# Side chain by side chain: a minibinder for SlyA

Let's begin with an isoleucine. It sits on a helix of the bacterial transcriptional regulator SlyA, a greasy side chain amid glutamates, a glutamine, an arginine and an asparagine. That helix and the loop beyond it make up most of our site.

Here is the target: MYTSLLTLADDTFCLRLQRAARMWRKVSDEELSKLNLSEATTTPLWLINKLGEGLRQRTLADHMGLEGQSLVRLLDQLEGAGLLIRKDDPTDRRAKALYLTDEGRNLAEQAEIVVRNIRARLLDGEPNENLAIVDRVFDKIINAASATSENSE

And here is the starting minibinder, 93 residues long: QETVTEETVELADKYAGNHYILMKFAARGAFALIDAAAELRRNRNSGRAPELRAKVIEQYRLARKILSKAPDLPQFQFIADQVEEVFEAAMSQ

The predicted pose of the binder on its target:
């Protein structure tokens, strides 16, 4: 009996987490399409704007959790749209550093407005103390998963 | 998340001739308004509601002052529309 209840609760939590993430992404894609963006194309612009221009392509891929080939395709799209440029790093000719154009900076700022509005809408009326609890749970999951992977000495 | 002040507006006016720099100030105005509106909504039924409502009104006023320097360009119209929509929603509840 208790094992059955625990199994159902565990499945419900995991399924709800995954569903919430998918529905958040769906809303994000719908709203960002008004700027001719998607969540996928917004994330590189947003991260370069937030983390600083000159960001290495590999560092961006790591933050996004993408393989290098997947990121290159996204960057080709954004560069072709005139939103960013890639430059050789003067200290390492095999490394690419990423810069936004003025158009890319403007679009990144507009996208942040959209993202902030989505957060305000989807979390409407949610007390700050509840959001802090959720942040701690996310951190616990991320840290536990990372520690299990990396602390096998 | 920032608040904007009269000093922010003065800096935006100084750089009004550079549309990309002005865009950053206008975006900051919108960020501050969105954050203030969200805080009011979370605290609507508390004793803090009157002060938070006044904060939303002040941040709206400052955002509008920054946008008043903006040229008639789509990226600025986008921010202006967002500012109006956020303020209207915050005041109607």
């Amino acid at each position: 009996m208790y094992t059955s209840l625990l199994t159902l609760a565990d499945d419900t939590f995991c399924l709800r987490l995954q569903r919430a993430a998918r529905m958040w992404r769906k809303v994000s894609d719908e709203e960002l399409s008004k700027l001719n963006l998607s969540e996928a194309t917004t994330t590189p612009l947003w991260l370069i704007n937030k983390l600083g221009e000159g960001l290495r392509q590999r560092t961006l891929a790591d933050h996004m959790g993408l393989e290098g080939q997947s990121l290159v395709r996204l960057l080709d799209q954004l560069e072709g749209a005139g939103l960013l440029i890639r430059k050789d790093d003067p200290t390492d000719r095999r490394a690419k550093a990423l810069y936004l154009t003025d158009e890319g900076r403007n679009l990144a700022e507009q996208a942040e407005i959209v993202v902030r509005n989505i957060r305000a809408r989807l979390l409407d009326g949610e007390p700050n103390e509840n959001l802090a609890i959720v942040d701690r749970v996310f951190d616990k999951i991320i840290n536990a998963a990372s520690a299990t992977s990396e602390n096998s000495e | 998340q920032e608040t904007v002040t009269e000093e922010t507006v003065e800096l935006a006016d100084k750089y009004a001739g550079n549309h990309y720099i002005l865009m950053k100030f206008a975006a900051r105005g919108a960020f501050a308004l969105i954050d203030a509106a969200a805080e009011l909504r979370r605290n609507r039924n508390s004793g803090r509601a009157p002060e938070l409502r006044a904060k939303v009104i002040e941040q709206y006023r400052l955002a509008r002052k920054i946008l008043s320097k903006a040229p008639d360009l789509p990226q600025f119209q986008f921010i202006a529309d967002q500012v109006e929509e956020v303020f209207e929603a915050a005041m109607s509840q």

Every structure and binding effect I describe is computed, and none is measured at the bench.

Our isoleucine is the target's I113. At the start, the binder meets it with A30 and F31 from helix 2, and I79 and Q82 from helix 4. Helix 2 runs the length of the site, from Y20 beside the target's D102 to R41, which pairs with the target's D124. I compare each mutant with the running best, beginning with this design.

## I34D

Here's my read on I34D: probably a large loss in predicted affinity. On helix 2, I34 rests against the target's R116 and N117. With aspartate there, the binder has no reliably modelled position. You might expect an acid to suit an arginine, but I infer that this spot needs nonpolar bulk against the arginine's carbon stem. We keep the starting design.

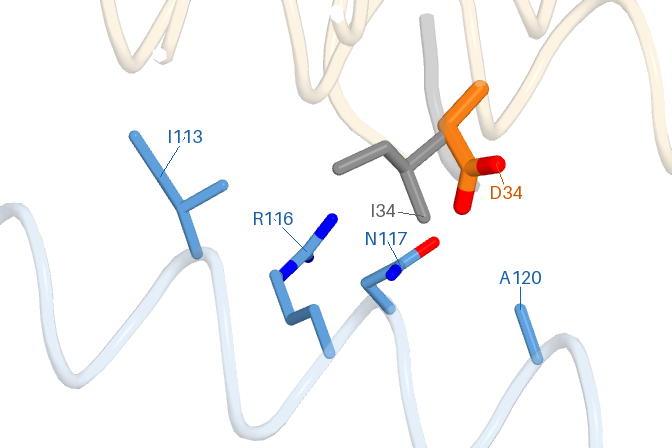
I34D beside the target's I113, R116 and N117, with the old side chain gray, the new one orange and target residues blue. The close-ups each come from a single predicted structure, whose polar contacts are dashed; only those that persist from model to model count as bonds in the text.

## I79M

Next is I79M, and predicted affinity falls sharply. I79, on helix 4, leans on the target's I113, whereas the methionine mutant cannot be placed with confidence. Both side chains are hydrophobic, so shape is the likelier problem: methionine is longer and more flexible. I79 stays.

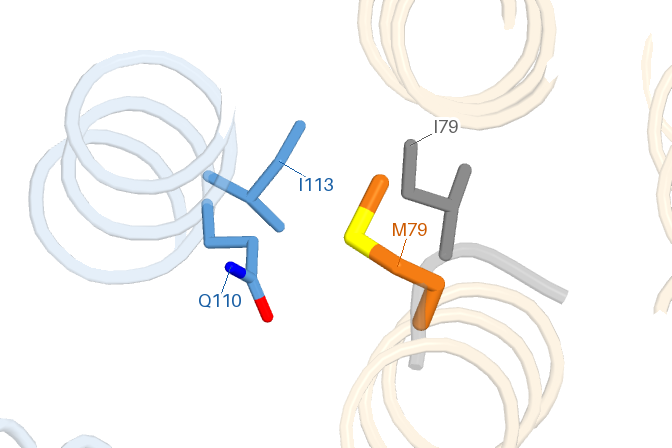
I79M with the target's Q110 and I113.

## F31L

Relative to the running best, F31L greatly strengthens the predicted association. Leucine touches the same target residues as phenylalanine: E112, I113 and R116. Elsewhere, the binder's R42 gains the target's G125, while Y20 trades the target's D102 and N106 for R105. Perhaps the smaller side chain fits where a rigid ring is awkward, letting helix 2 settle. This becomes the running best.

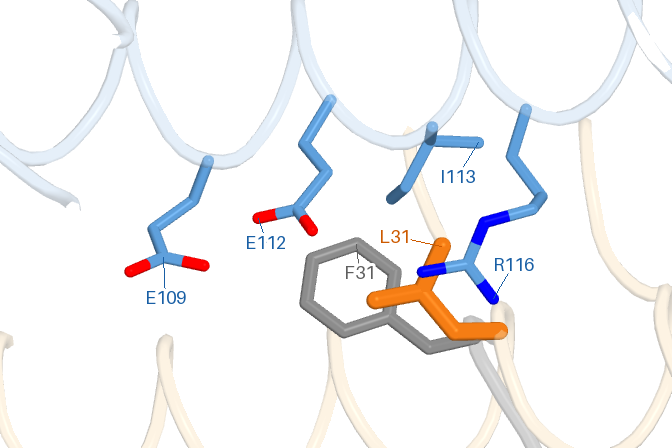
F31L among the target's E112, I113 and R116.

## L31R and R42M

With L31R and R42M, the binder is expected to bind far less readily. Beforehand, L31 covers the patch around the target's I113, and R42 lies along the target's G125, E126 and N128. Afterward, no dependable complex emerges. A positive charge beside the target's R116 could be responsible, as could losing arginine at the loop. Neither replacement is kept.

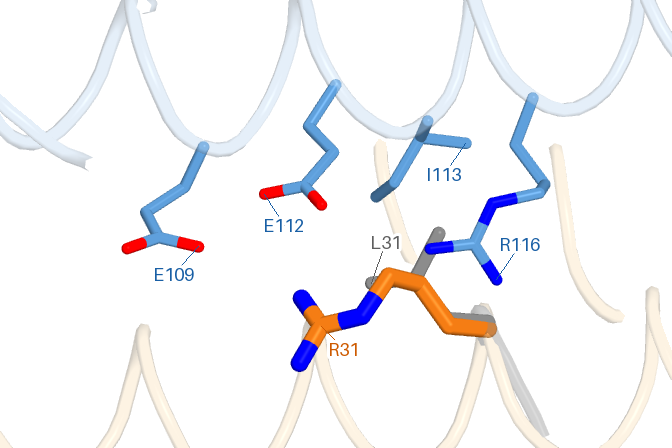
L31R, laid onto the earlier design's pose, near the target's E112, I113 and R116.

## Q75K and A80R

My read on Q75K with A80R is a probable gain in computed affinity. Both sit on helix 4. Q75 only grazes the target's N106 and Q110, while lysine donates a hydrogen bond to N106. The binder's Y20 adds a backbone hydrogen bond with that same asparagine and moves from the target's R105 back to D102. Position 80 makes no lasting contact before or after. Lysine offers the visible explanation, but the pair shares the credit, and both carry forward.

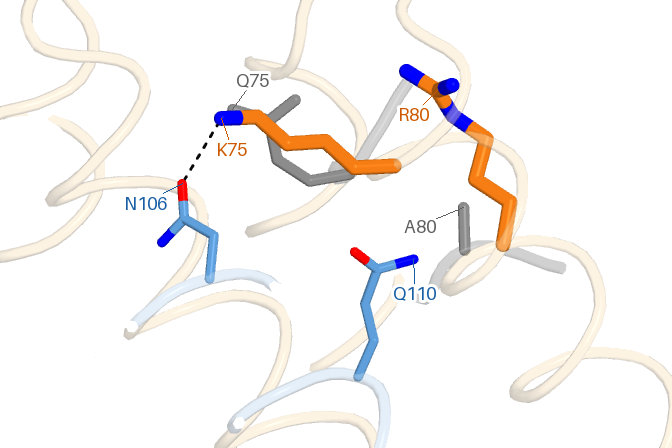
Q75K and A80R, shown with the target's N106 and Q110.

## R41K and I79V

Now take R41K with I79V: predicted affinity improves. Lysine preserves the salt bridge to the target's D124 and also reaches neighboring G125. Valine keeps the contact with the target's I113 while being a carbon smaller. A closer fit at the loop or less crowding at the helix might account for the gain. Both replacements join the running best.

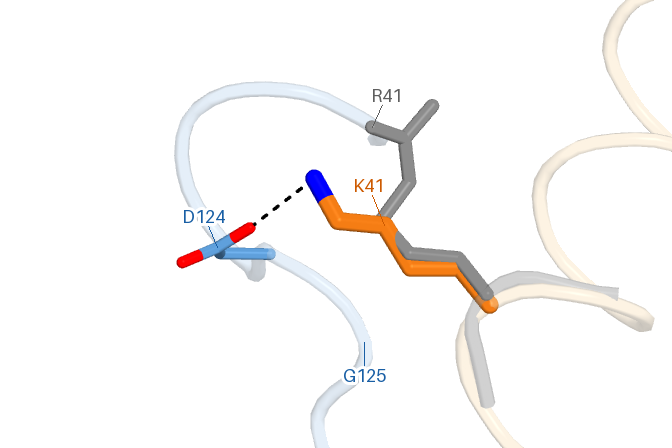
R41K beside the target's D124 and G125.

## L31V and K41G

Against the running best, L31V with K41G weakens the modelled association. Valine still meets the target's I113 and R116 but falls short of E112. Glycine, having no side chain, gives up the salt bridge to the target's D124 and merely skims the loop. The binder's A27 gains contact with the target's E109, apparently too little compensation. We leave this pair behind.

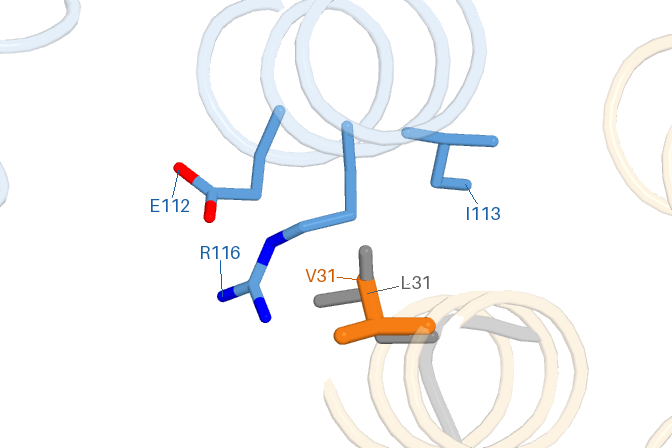
L31V with the target's E112, I113 and R116.

## Y20Q and Q82Y

Given Y20Q and Q82Y, the binder is predicted to bind less readily. Q20 leaves the target's D102 for R105 and hydrogen bonds to N106. Y82 spreads over the target's I113, V114 and N117, but lacks glutamine's hydrogen bond to N117.

The neighbors shift too. The binder's M23, K24 and A27 gain contacts with the target's E109, in K24's case a salt bridge. Meanwhile the target's N106 loses M23 and its hydrogen bond from K75, and the target's I113 loses F78. I suspect the new contacts are worth less than the old ones. The running best stands.

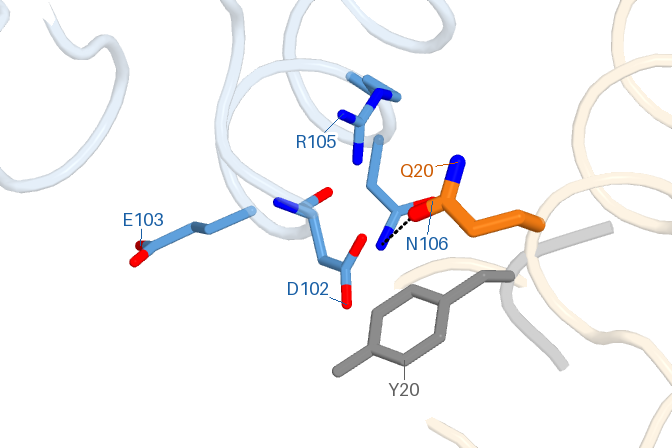
Y20Q near the target's D102, R105 and N106.

## R42E and K75T

I read R42E with K75T as a likely large loss in predicted affinity. In the running best, R42 hydrogen bonds to the target's N128, and K75 to its N106. The mutant has no convincing bound arrangement. Glutamate may be repelled by the acidic loop, and threonine may be too short to reach N106. We keep neither.

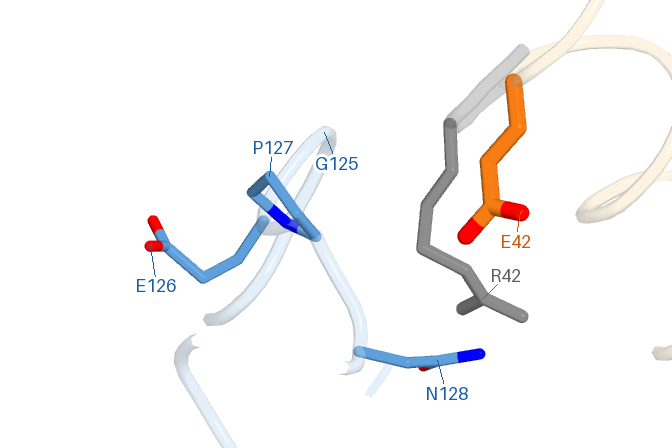
R42E alongside the target's G125, E126, P127 and N128.

## M23Y and K41Q

For M23Y with K41Q, computed affinity is much worse. M23 normally lies across the target's N106 and Q110, and K41 pairs with the target's D124. With both replaced, the binder's placement becomes uncertain. A stiff ring may not fit where methionine bends, and neutral glutamine cannot form a salt bridge. Both are dropped.

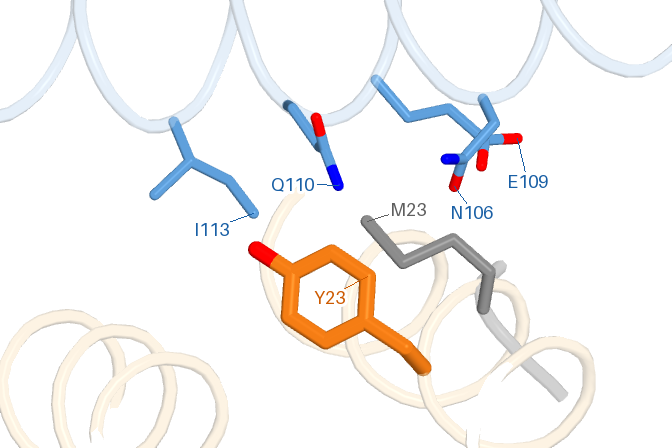
M23Y facing the target's N106, E109, Q110 and I113.

## A27W

Compared with the running best, A27W greatly weakens the predicted association. The alanine, on helix 2, only brushes the target's E109 and I113, and with tryptophan there is no trustworthy model of the complex. Light contact need not mean spare room: these helices probably sit too close to admit so large a ring. A27 stays.

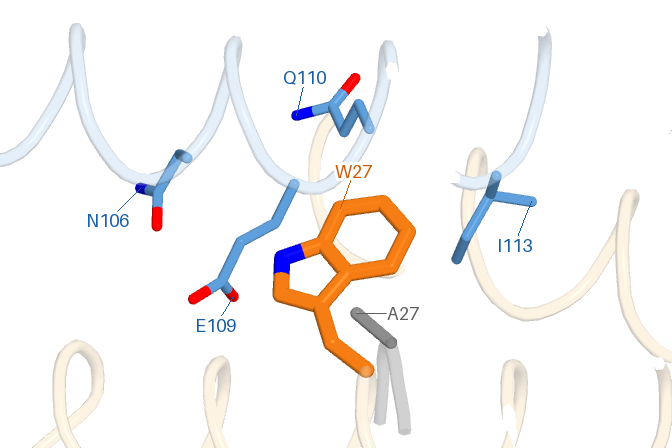
A27W opposite the target's N106, E109, Q110 and I113.

## I34S

With I34S, the binder is expected to bind much less readily. Isoleucine rests on the target's R116 and N117, whereas serine loses R116 and hardly reaches N117. The binder's A27 does pick up the target's E109. Serine is uncharged, so this supports the idea that aspartate also suffers from missing nonpolar bulk. We retain I34.

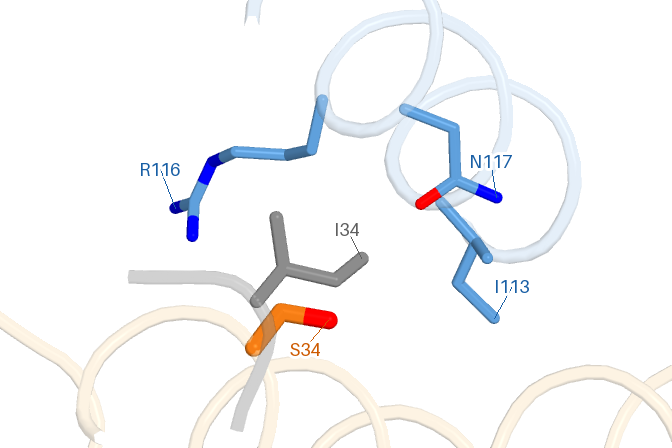
I34S with the target's I113, R116 and N117.

## Y20K and I34T

Here's my read on Y20K with I34T: probably a steep drop in predicted affinity. Beforehand, Y20 engages the target's D102 and N106, and I34 its R116 and N117. The mutant's contacts are too uncertain to describe. Threonine branches like isoleucine but is smaller and polar, which fits the pattern at 34, though losing the tyrosine ring may also matter. Neither carries forward.

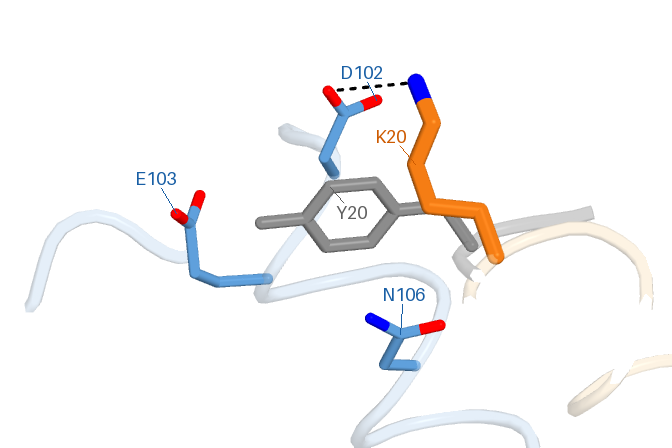
Y20K near the target's D102, E103 and N106.

## L31V and R42Q

On to L31V with R42Q, where predicted affinity worsens greatly. Valine again loses the target's E112. Glutamine exchanges arginine's broad contact with the target's G125, E126 and N128 for a hydrogen bond to the E126 backbone. The binder's Y20 and K75 lose their hydrogen bonds to N106, and its K41 loses G125. In the middle, the binder's K24 forms a salt bridge with E109, and its A27 meets E109 and I113. Both ends of the interface seem to loosen, and we set the pair aside.

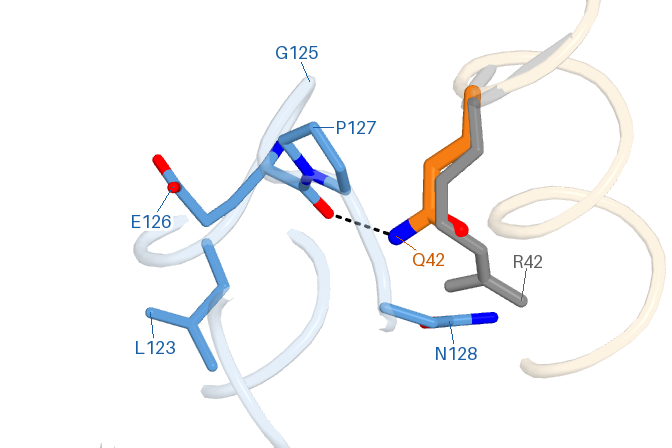
R42Q beside the target's G125, E126, P127 and N128.

## M23L and L31I

Relative to the running best, M23L with L31I makes the modelled association far weaker. L23 keeps the target's N106 but swaps Q110 for E109. I31 touches the same residues as leucine. The binder's Y20 leaves the target's D102 and N106 to hydrogen bond with E109, while A27 gains the target's I113 and K41 loses its G125. These replacements look conservative, yet altered branching may be enough to shift helix 2. We keep M23 and L31.

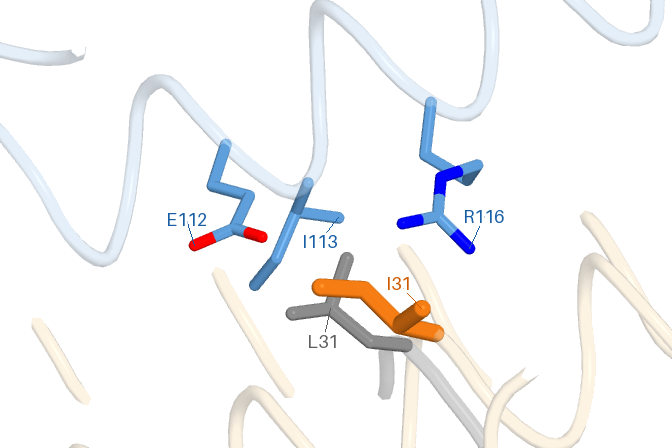
L31I among the target's E112, I113 and R116.

## K75L and F78H

Carrying K75L and F78H, the binder is predicted to bind far less readily. K75 had been hydrogen bonded to the target's N106, and F78 nestled against the target's L35, Q110, I113 and V114. Now no clear docking emerges. Leucine's side chain cannot make that bond, and histidine brings polarity to a largely greasy patch, so either could hurt. Both are discarded.

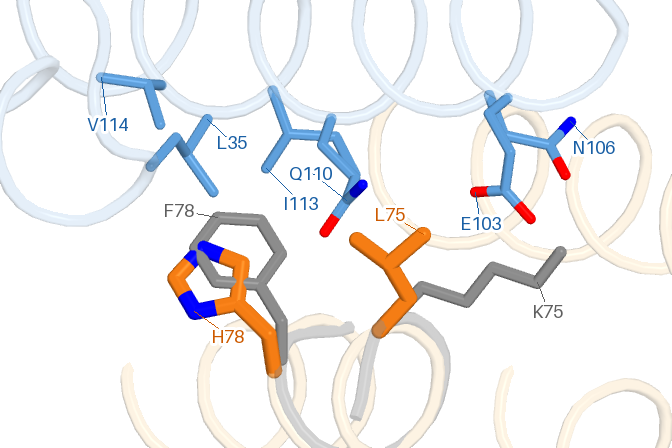
F78H and K75L, laid onto the earlier design's pose, with the target's L35, N106, Q110, I113 and V114.

## L31V

My read on L31V alone is a probable large loss in computed affinity. Valine holds the target's I113 and R116 but loses E112. The binder's A27 gains the target's E109 and I113, and K41 slips off the target's G125. Here the cost belongs to valine, plausibly through its short reach or its branching next to the backbone. The contacts don't explain why the loss is milder alongside K41G. L31 stays.

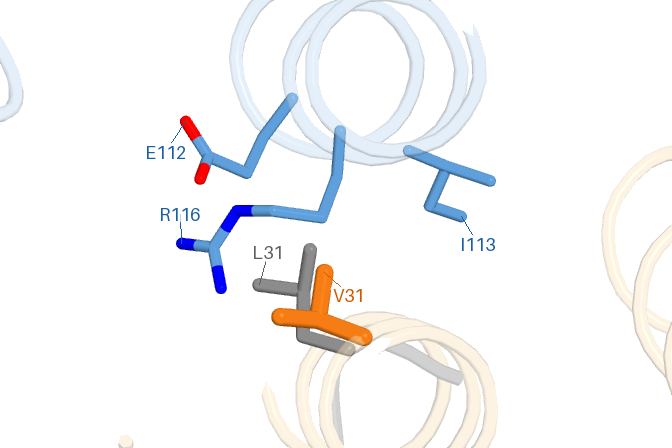
L31V against the target's E112, I113 and R116.

## F31L, R41K, Q75K, I79V and A80R together

The best design of the series carries these five replacements. It is predicted to bind far better than the start, and its interface is modelled with confidence.

Here is its sequence: QETVTEETVELADKYAGNHYILMKFAARGALALIDAAAELKRNRNSGRAPELRAKVIEQYRLARKILSKAPDLPKFQFVRDQVEEVFEAAMSQ

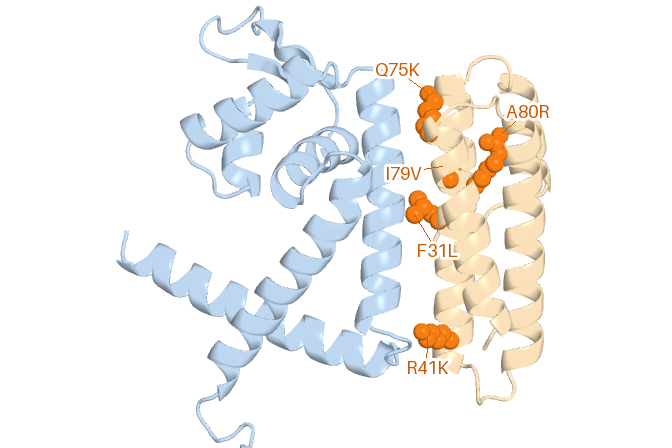
The whole final complex, with the target pale blue, the binder pale orange and side chains that differ from the start as orange spheres.

So what does SlyA want from a binder? Around its I113 and R116, the predictions favor nonpolar side chains of closely matched size and shape. The clearest evidence comes from single replacements in the binder: leucine at 31 over phenylalanine or valine, isoleucine at 34 over aspartate or serine, and alanine at 27 over tryptophan. At 79, they favor a compact branched residue, isoleucine or valine, over methionine. The binder's M23, A30 and F78 complete this core, though none is tested alone.

Around the core, the favored design supplies polar partners. Its K41 and R42 meet the target's acidic loop, Y20 and K75 hydrogen bond with the target's N106, and Q82 with the target's N117. That evidence comes from paired replacements, so individual contributions are less certain. The binder's D35 forms a salt bridge with the target's R116 but is never varied.

The predictions argue against bulk where the helices approach closely, small polar residues at 34 and, more tentatively, an acid facing the loop or a polar ring at 78. Above all, they favor fit at the center, where even one hydrophobic side chain is often a poor substitute for another.